Our target is peptide deformylase from Tatumella: MDTMIFSIVQPEMQQPCLPVTQFDEQLAQDIATLQEAMQTHQESALAAIQLGIPKQIVAIDITDEQARRQQFVLINPVIVGYSEKTAIFREQCPSLPGETIETPRAVAVNVEYQDPQGRHQQLDAGGYLAVFLQHTLDHLHGRSPASYLSPLKKQRVLTRLKKQIKK

We start from an 81-residue minibinder: SPYPTEEEVKILIESLEKLLKETKDEDDIKVIKAALELLRNYPKLNKKQKGIANRQLFGLYEKYPEYFEDVDSVPKFYIVF

In silico complex, binder last:
């Protein structure tokens, strides 16, 4: 049974996620579930909340603009630095199916996180990796590309998404 | 549309083949070859692979815009998810 990806209209997607405090077998299972869903859905990045797991867990597996594969599992990630330079990116997301939203992003970020063993890590990211990190970490705080729209435009997106869901 | 049309794919392949013959940068050669492999199989690509192609095409366009004058839509391939 494939795990379904939550839409941003789900209340769970609108709330902050809990920090991981135990680096145990349940965490290992949650990571495996997340990575399996990325394979099943052909997604380059997912936050655990997109699978209904309200924990601060993110997985990234992208091939970047330099043809380099970049893979990360980030536990309790925090952006501790944003570049001053920003750009507008046209973002899609499996939690907003059919929507493309112009979203402002820093072109580089510094992220502090823990790996699956609880060891502290730091990542300086630029380019598309920086954008994927900002996009996916937003979900841990109940945010998405729709959070950057005016209230009217956001409501229009939510209305379209609700119509896609059978009631 | 954030994705090239069938006609645009053909033009992009020609642009990349010309760039490949003329560039000497080893890292760029790697990216050009990767992008060509994706474009030559474009109808069979899944969503993730199309995203990879777009990122590589946009990166090459930013560095060598003169090779992409026949495809005005490359700046629109700027997609993340």
């Amino acid at each position: 049974m494939d795990t379904m990806i939550f839409s941003i209209v789900q209340p769970e997607m609108q709330q902050p996620c809990l920090p991981v405090t135990q680096f145990d077998e349940q965490l290992a299972q949650d990571i495996a579930t997340l990575q399996e869903a990325m394979q099943t859905h052909q997604e380059s990045a997912l936050a655990a909340i997109q699978l209904g797991i309200p924990k601060q867990i993110v997985a990234i597996d992208i091939t970047d603009e330099q043809a380099r594969r970049q893979q990360f599992v980030l536990i309790n990630p925090v952006i501790v630095g944003y570049s001053e330079k920003t750009a507008i990116f046209r973002e899609q997301c499996p939690s907003l199916p059919g929507e493309t939203i112009e979203t402002p992003r820093a072109v580089a970020v510094n992220v502090e996180y823990q790996d699956p063993q609880g060891r502290h890590q730091q990542l300086d990211a630029g380019g598309y990796l920086a954008v994927f990190l900002q996009h996916t970490l937003d979900h841990l705080h109940g945010r998405s590309p729709a959070s950057y729209l005016s209230p009217l435009k956001k409501q229009r997106v939510l209305t379209r998404l609700k119509k896609q869901i059978k009631k | 549309s954030p994705y090239p049309t069938e006609e645009e794919v053909k033009i992009l392949i020609e642009s990349l083949e010309k760039l490949l013959k003329e560039t000497k940068d080893e890292d760029d050669i790697k990216v050009i070859k990767a992008a060509l492999e994706l474009l030559r199989n474009y109808p069979k690509l899944n969503k993730k692979q199309k995203g990879i192609a777009n990122r590589q095409l946009f990166g090459l366009y930013e560095k060598y815009p003169e090779y992409f004058e026949d495809v005005d839509s490359v700046p629109k391939f700027y997609i993340v998810f």

The site on the target has a polar side, with Gln42, Glu43 and the stretch from Asp61 to Arg69. It also includes a strand running from Ile88 to Glu91, the loop residue Gln92, and the helical residues Tyr128, Val131 and Phe132. The binder meets it mainly with its third helix and its C-terminal tail.

Every structure and outcome here reflects how a computer model sees the interface, and none is a laboratory measurement. We compare each variant with the parent sequence, meaning the best design so far. Swaps are always in the binder.

We begin with K47E and Y78F, and the modelled interaction gets weaker. Lys47, in the third helix, forms a salt bridge with the target's Glu43. Glutamate has the same charge as that partner and finds no steady contact. In the fourth helix, Tyr78 rests on the target's Phe89, whereas Phe78 only grazes Arg90. Either loss could matter, and we keep the parent sequence.

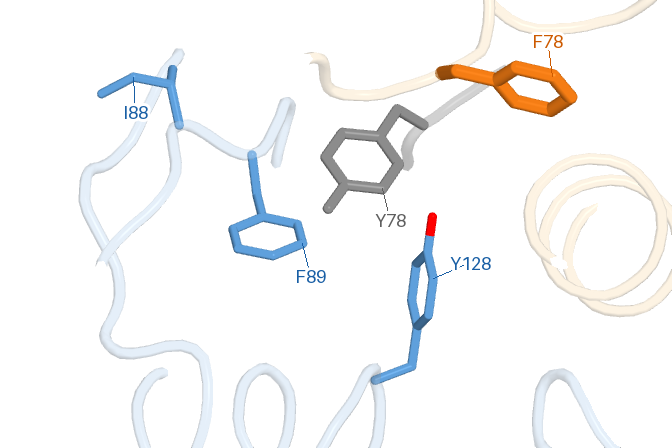
Y78F near Ile88, Phe89 and Tyr128, with the old side chain in gray, the new one in orange and target residues in blue. Dashes in these pictures mark polar contacts in a single prediction; a bond that most other predictions lack is treated as absent in the text.

Next come N46Q, K47H and R55I, which also weaken the modelled interaction. Gln46 and His47 both touch the target's Gln42, but the hydrogen bond from Asn46 and the salt bridge from Lys47 are gone. Ile55, in the third helix, still reaches the target's Tyr128 and Phe132, yet cannot make arginine's hydrogen bond to the Thr63 backbone. New backbone bonds from the binder's Ile79 apparently do not make up for these polar losses.

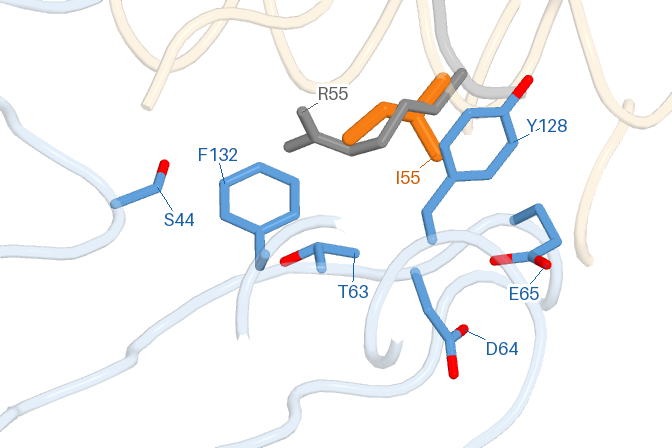
R55I among the target's Thr63, Asp64, Glu65, Tyr128 and Phe132.

With I29K, Q56I and F81I, the modelled interaction is essentially unchanged. Position 29 has no steady contact either way. Ile56, in the third helix, keeps glutamine's contact with the target's Glu65 and adds Ala67. Terminal Ile81 bonds to the Gln92 backbone and reaches Phe132 and His135. However, the binder's Tyr78 and Ile79 lose packing, so gains and losses may cancel. The parent sequence stays.

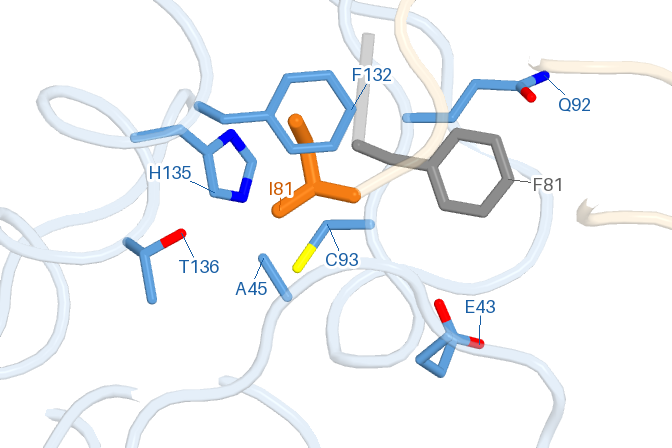
F81I near the target's Gln92, Phe132 and His135.

Now take N46K and K47Y: the modelled interaction becomes much weaker. Lys46 touches the target's Gln42 without asparagine's hydrogen bond. Tyr47 trades the Glu43 salt bridge for a hydrogen bond to Gln92, and the binder's Tyr78 comes off Phe89. A neutral ring seems a poor substitute for a positive charge here, although the swaps are not tested apart.

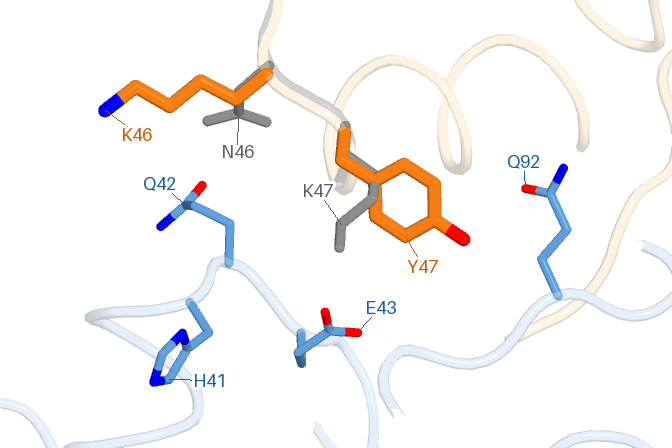
K47Y and N46K with the target's Gln42, Glu43 and Gln92.

Y3S, V80W and F81T leave the modelled interaction about where it was. Ser3 gives up only a faint contact with the target's Gln92, and Thr81 touches that residue as phenylalanine did. In the tail, Val80 pairs its backbone with Arg90 and Gln92 while packing on Tyr128, Val131 and Phe132. Trp80 loses Arg90 and Val131 but holds the rest, perhaps enough to get by. These swaps are not kept.

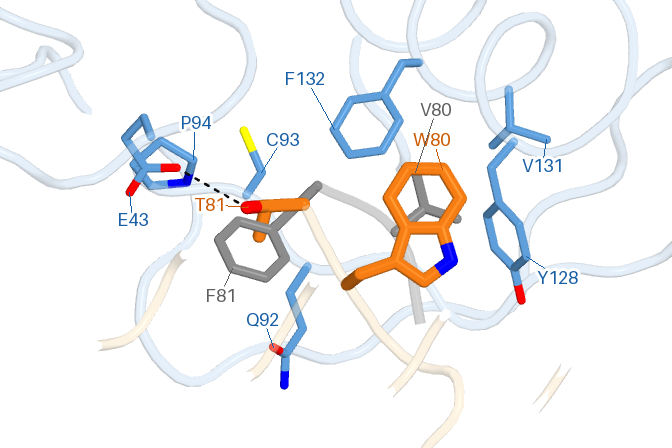
V80W and F81T near the target's Gln92, Tyr128, Val131 and Phe132.

When we make Q56F and P75D, the modelled interaction gets stronger. Gln56 touches only the target's Glu65, while the broad ring of Phe56 covers Thr63, Glu65 and Ala67. Pro75, in the fourth helix, has no steady partner, but Asp75 forms a salt bridge with the target's Arg90.

Elsewhere, the binder's Phe58 settles against Glu65 and Phe89, and the Lys47 backbone bonds to Gln42 as Asn46 lets go of its hydrogen bond. Wider packing and a new charge pair probably both help. This variant becomes the parent sequence.

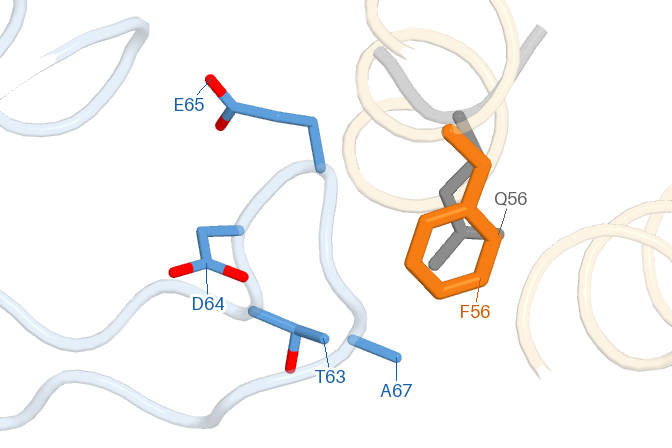
Q56F beside the target's Thr63, Asp64, Glu65 and Ala67.

The next variant carries V31I, F56V and V80A, and its modelled interaction is far weaker. Ile31, in the second helix, touches the target's Gln66 just as valine does. The other swaps shrink side chains. Val56 reaches only Ala67, and Ala80 loses valine's hydrophobic packing and backbone pairing, merely brushing Gln92 and Phe132. The binder's Phe58 also leaves Glu65 and Phe89. The likely lesson is that these surfaces need enough side chain to cover them.

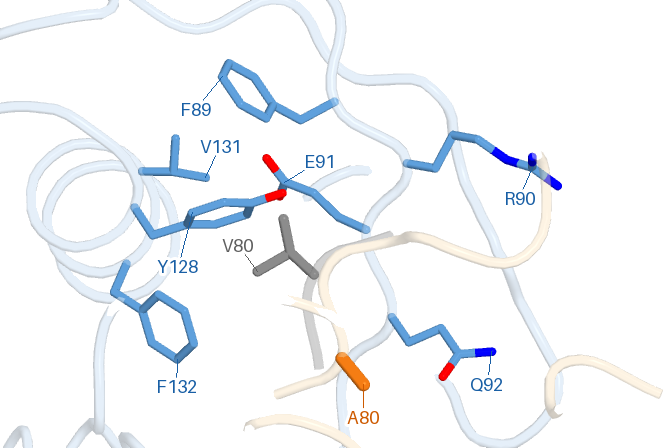
V80A with the target's Phe89, Arg90, Gln92, Tyr128, Val131 and Phe132.

N46D, K48H and Y78K sharply weaken the modelled interaction. Asp46 still touches the target's Gln42. In the third helix, Lys48's salt bridge with Asp61 gives way to a hydrogen bond from the mostly neutral His48 to Ser44. Lys78 loses tyrosine's packing on Phe89 and its backbone bond to Arg90, and the binder's Asp75 loses its salt bridge too. The damage appears to reach both sides of the site.

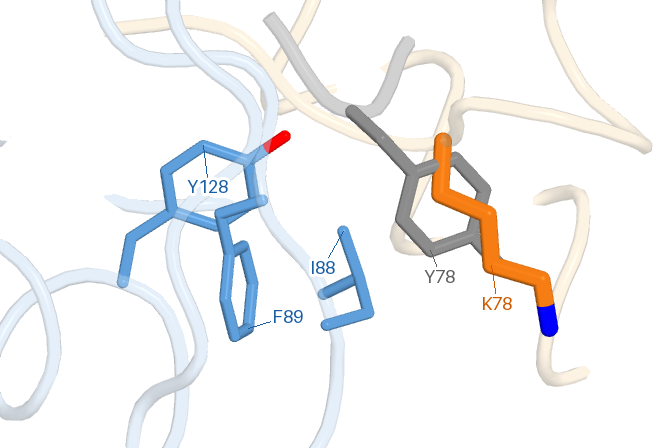
Y78K near the target's Ile88, Phe89 and Tyr128.

For I52H, G59K and I79Q, we see a large drop in the strength of the modelled interaction. His52 stays on the target's Thr63, and Lys59 packs on Glu65, which glycine hardly reaches, but forms no salt bridge. In the tail, Gln79 keeps Arg90 while losing isoleucine's Gln92 contact and backbone bond to Tyr128. The binder's Phe58 again slips off Glu65 and Phe89, possibly because the third helix is crowded by its larger side chains.

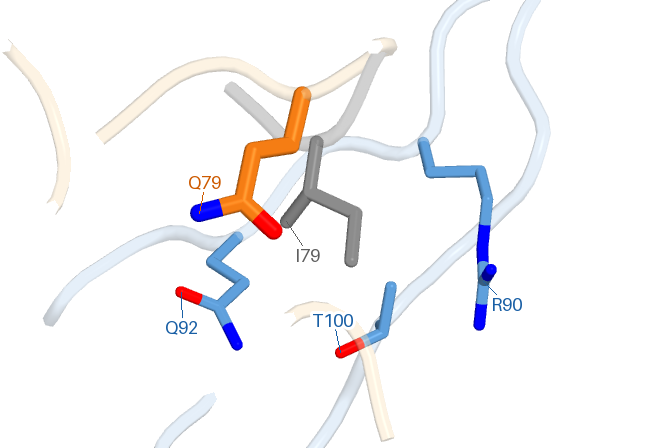
I79Q near the target's Arg90, Gln92 and Thr100.

F56Y with F77M gives a weaker modelled interaction. Tyr56 touches the same target residues as phenylalanine, so its contacts explain little. Met77, in the fourth helix, lacks the backbone hydrogen bond that Phe77 makes to the target's Tyr128, and the binder's Phe58 loses Glu65 and Phe89. A side chain can presumably influence a backbone bond by changing how its segment sits.

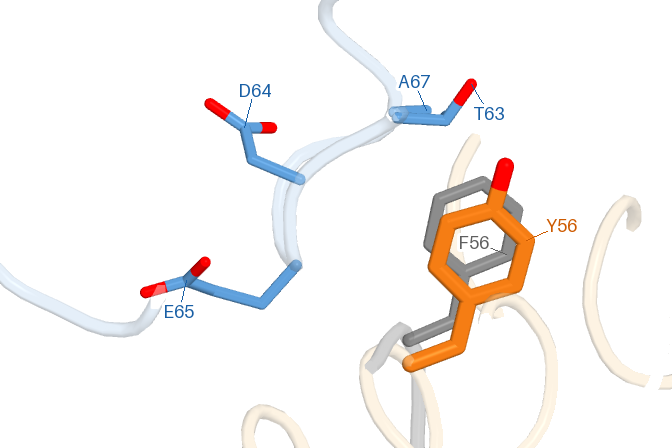
F56Y against the target's Thr63, Asp64, Glu65 and Ala67.

Then we have K47W, F58W and D75H, where the modelled interaction weakens greatly. Trp47 hydrogen-bonds to the target's Glu43 and touches Gln92, but has no charge for a salt bridge. His75 loses aspartate's pairing with Arg90. In the third helix, Trp58 keeps Glu65 and Tyr128 but misses Phe89. Extra ring surface does not seem to replace well-matched charges.

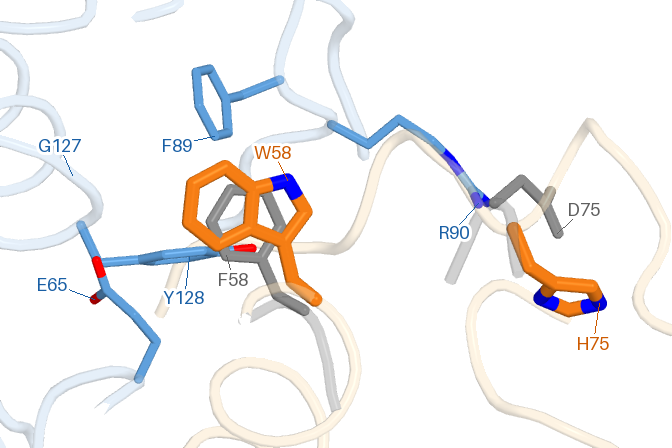
F58W and D75H near the target's Glu65, Phe89, Arg90 and Tyr128.

K48R, I52A and I79T strengthen the modelled interaction. Arg48 keeps lysine's salt bridge with the target's Asp61 and adds hydrogen bonds to the backbones of Glu43 and Asp61. Its guanidinium group can donate in several directions, which may outweigh the nearby positive charge of the target's Arg69.

Ala52 only skims Thr63, where isoleucine packs, while the binder's Arg55 gains Ile62. Thr79, branched like isoleucine, retains the Gln92 contact and the backbone bond to Tyr128. We carry all three swaps into the new parent sequence.

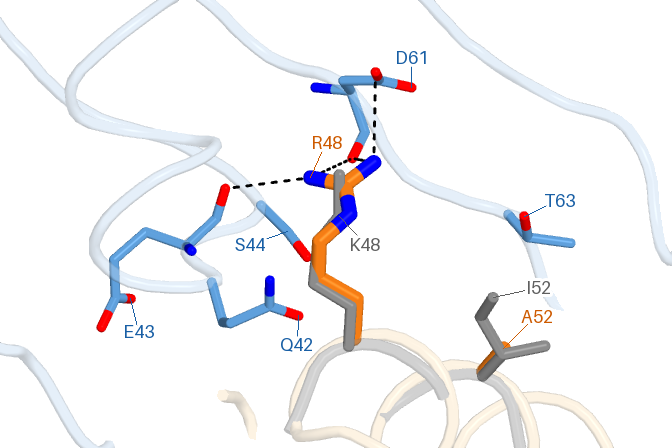
K48R and I52A with the target's Gln42, Glu43, Asp61 and Thr63.

With R48K and V80I, the modelled interaction turns weaker. Lys48 retains the salt bridge to the target's Asp61 but loses arginine's bonds to the target backbone, and the binder's Arg55 leaves Ile62. Ile80 makes the same contacts as valine. That points toward arginine's hydrogen bonds as the difference, though we cannot exclude a cost from the larger isoleucine.

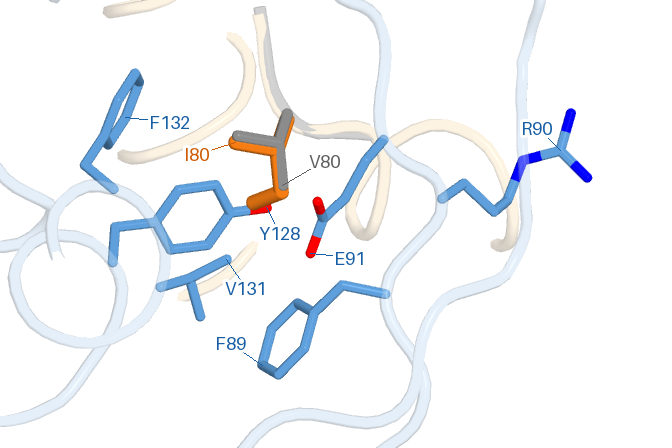
V80I among the target's Phe89, Arg90, Glu91, Tyr128, Val131 and Phe132.

P4F, A34K and N54T yield a stronger modelled interaction. Position 4 has no steady target contact before or after, and Thr54, like asparagine, only grazes the target's Tyr128. In the second helix, the long chain of Lys34 reaches the target's Ala67, which alanine does not. Meanwhile, the binder's Asn46 leaves Gln42 and Arg55 leaves Glu65. These contacts do not fully explain the gain. This variant is now the parent sequence.

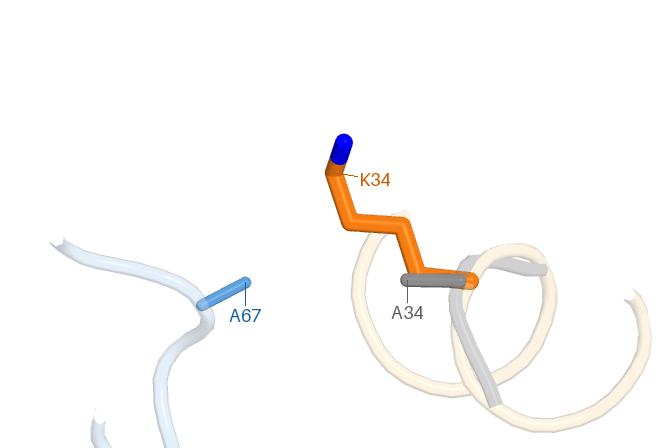
A34K beside the target's Ala67.

Combine K34A, F56Y and F58L, and the modelled interaction gets weaker. Ala34 gives up the target's Ala67, while Tyr56 again matches phenylalanine's contacts. Leu58 holds Tyr128 but loses Glu65 and Phe89, suggesting that it takes a flat ring to span them. The binder's Ala52 and Thr79 also lose some packing, so the cost may be shared.

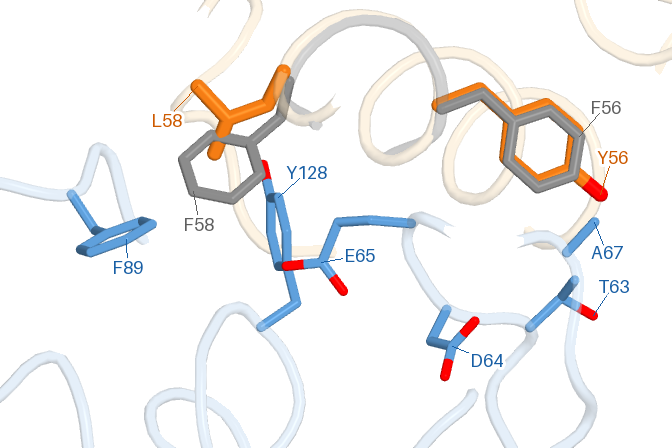
F56Y and F58L with the target's Thr63, Glu65, Ala67, Phe89 and Tyr128.

K47N, F56W and F58V make the modelled interaction much weaker. Asn47 loses the salt bridge to the target's Glu43 and scarcely reaches Gln42. Val58, like leucine, keeps only Tyr128. Trp56 still covers Thr63, Glu65 and Ala67 and bonds to the Asp64 backbone, but the binder's Lys34, Ala52 and Arg55 each lose packing. Its bulk may displace them, on top of the losses at 47 and 58.

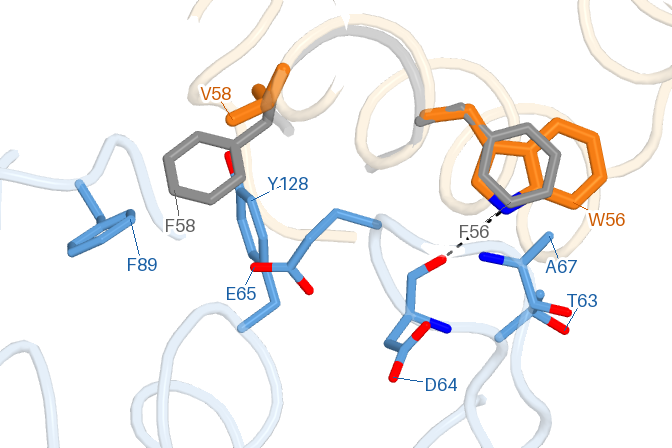
F56W and F58V with the target's Thr63, Asp64, Glu65, Ala67, Phe89 and Tyr128.

Our best design therefore carries Q56F, P75D, K48R, I52A, I79T, P4F, A34K and N54T. Its modelled interaction is far stronger than that of the starting design, and the interface is predicted with confidence.

Here is its sequence: SPYFTEEEVKILIESLEKLLKETKDEDDIKVIKKALELLRNYPKLNKRQKGAATRFLFGLYEKYPEYFEDVDSVDKFYTVF

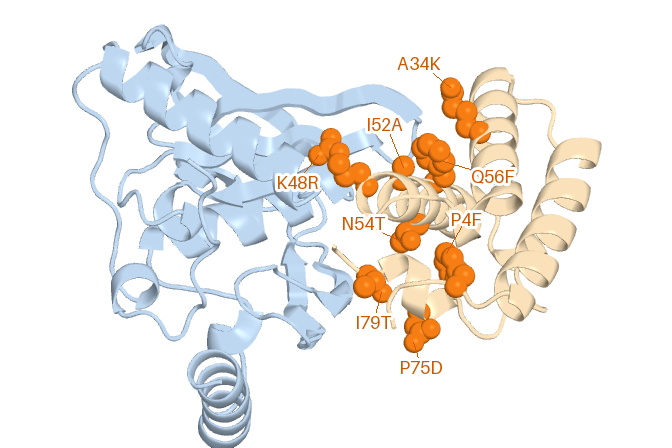
The whole final complex, with the target in pale blue, the binder in pale orange and side chains that differ from the start as orange spheres.

So what does this target want? Because the swaps come in groups, each preference is an inference. The predictions favor matched charges: binder Lys47 for the target's Glu43, Arg48 for Asp61 and the nearby backbone, and Asp75 for Arg90. They also favor keeping Arg55, which bonds to the Thr63 backbone while lying against Tyr128 and Phe132.

For packing, they favor phenylalanine at binder position 56, over the target's Thr63 to Ala67, and at 58, spanning Glu65, Phe89 and Tyr128. Lys34 may add a little at Ala67. Toward the binder's tail, Phe77, Tyr78 and Thr79 support backbone bonds to Tyr128 and Arg90, while Val80 pairs with Arg90 and Gln92 and packs against Tyr128, Val131 and Phe132. Position 81 looks more forgiving.

The predictions argue against removing the charges at 47, 48 or 75, shrinking the side chains at 56, 58 or 80, and assuming that a bigger ring will do better than phenylalanine.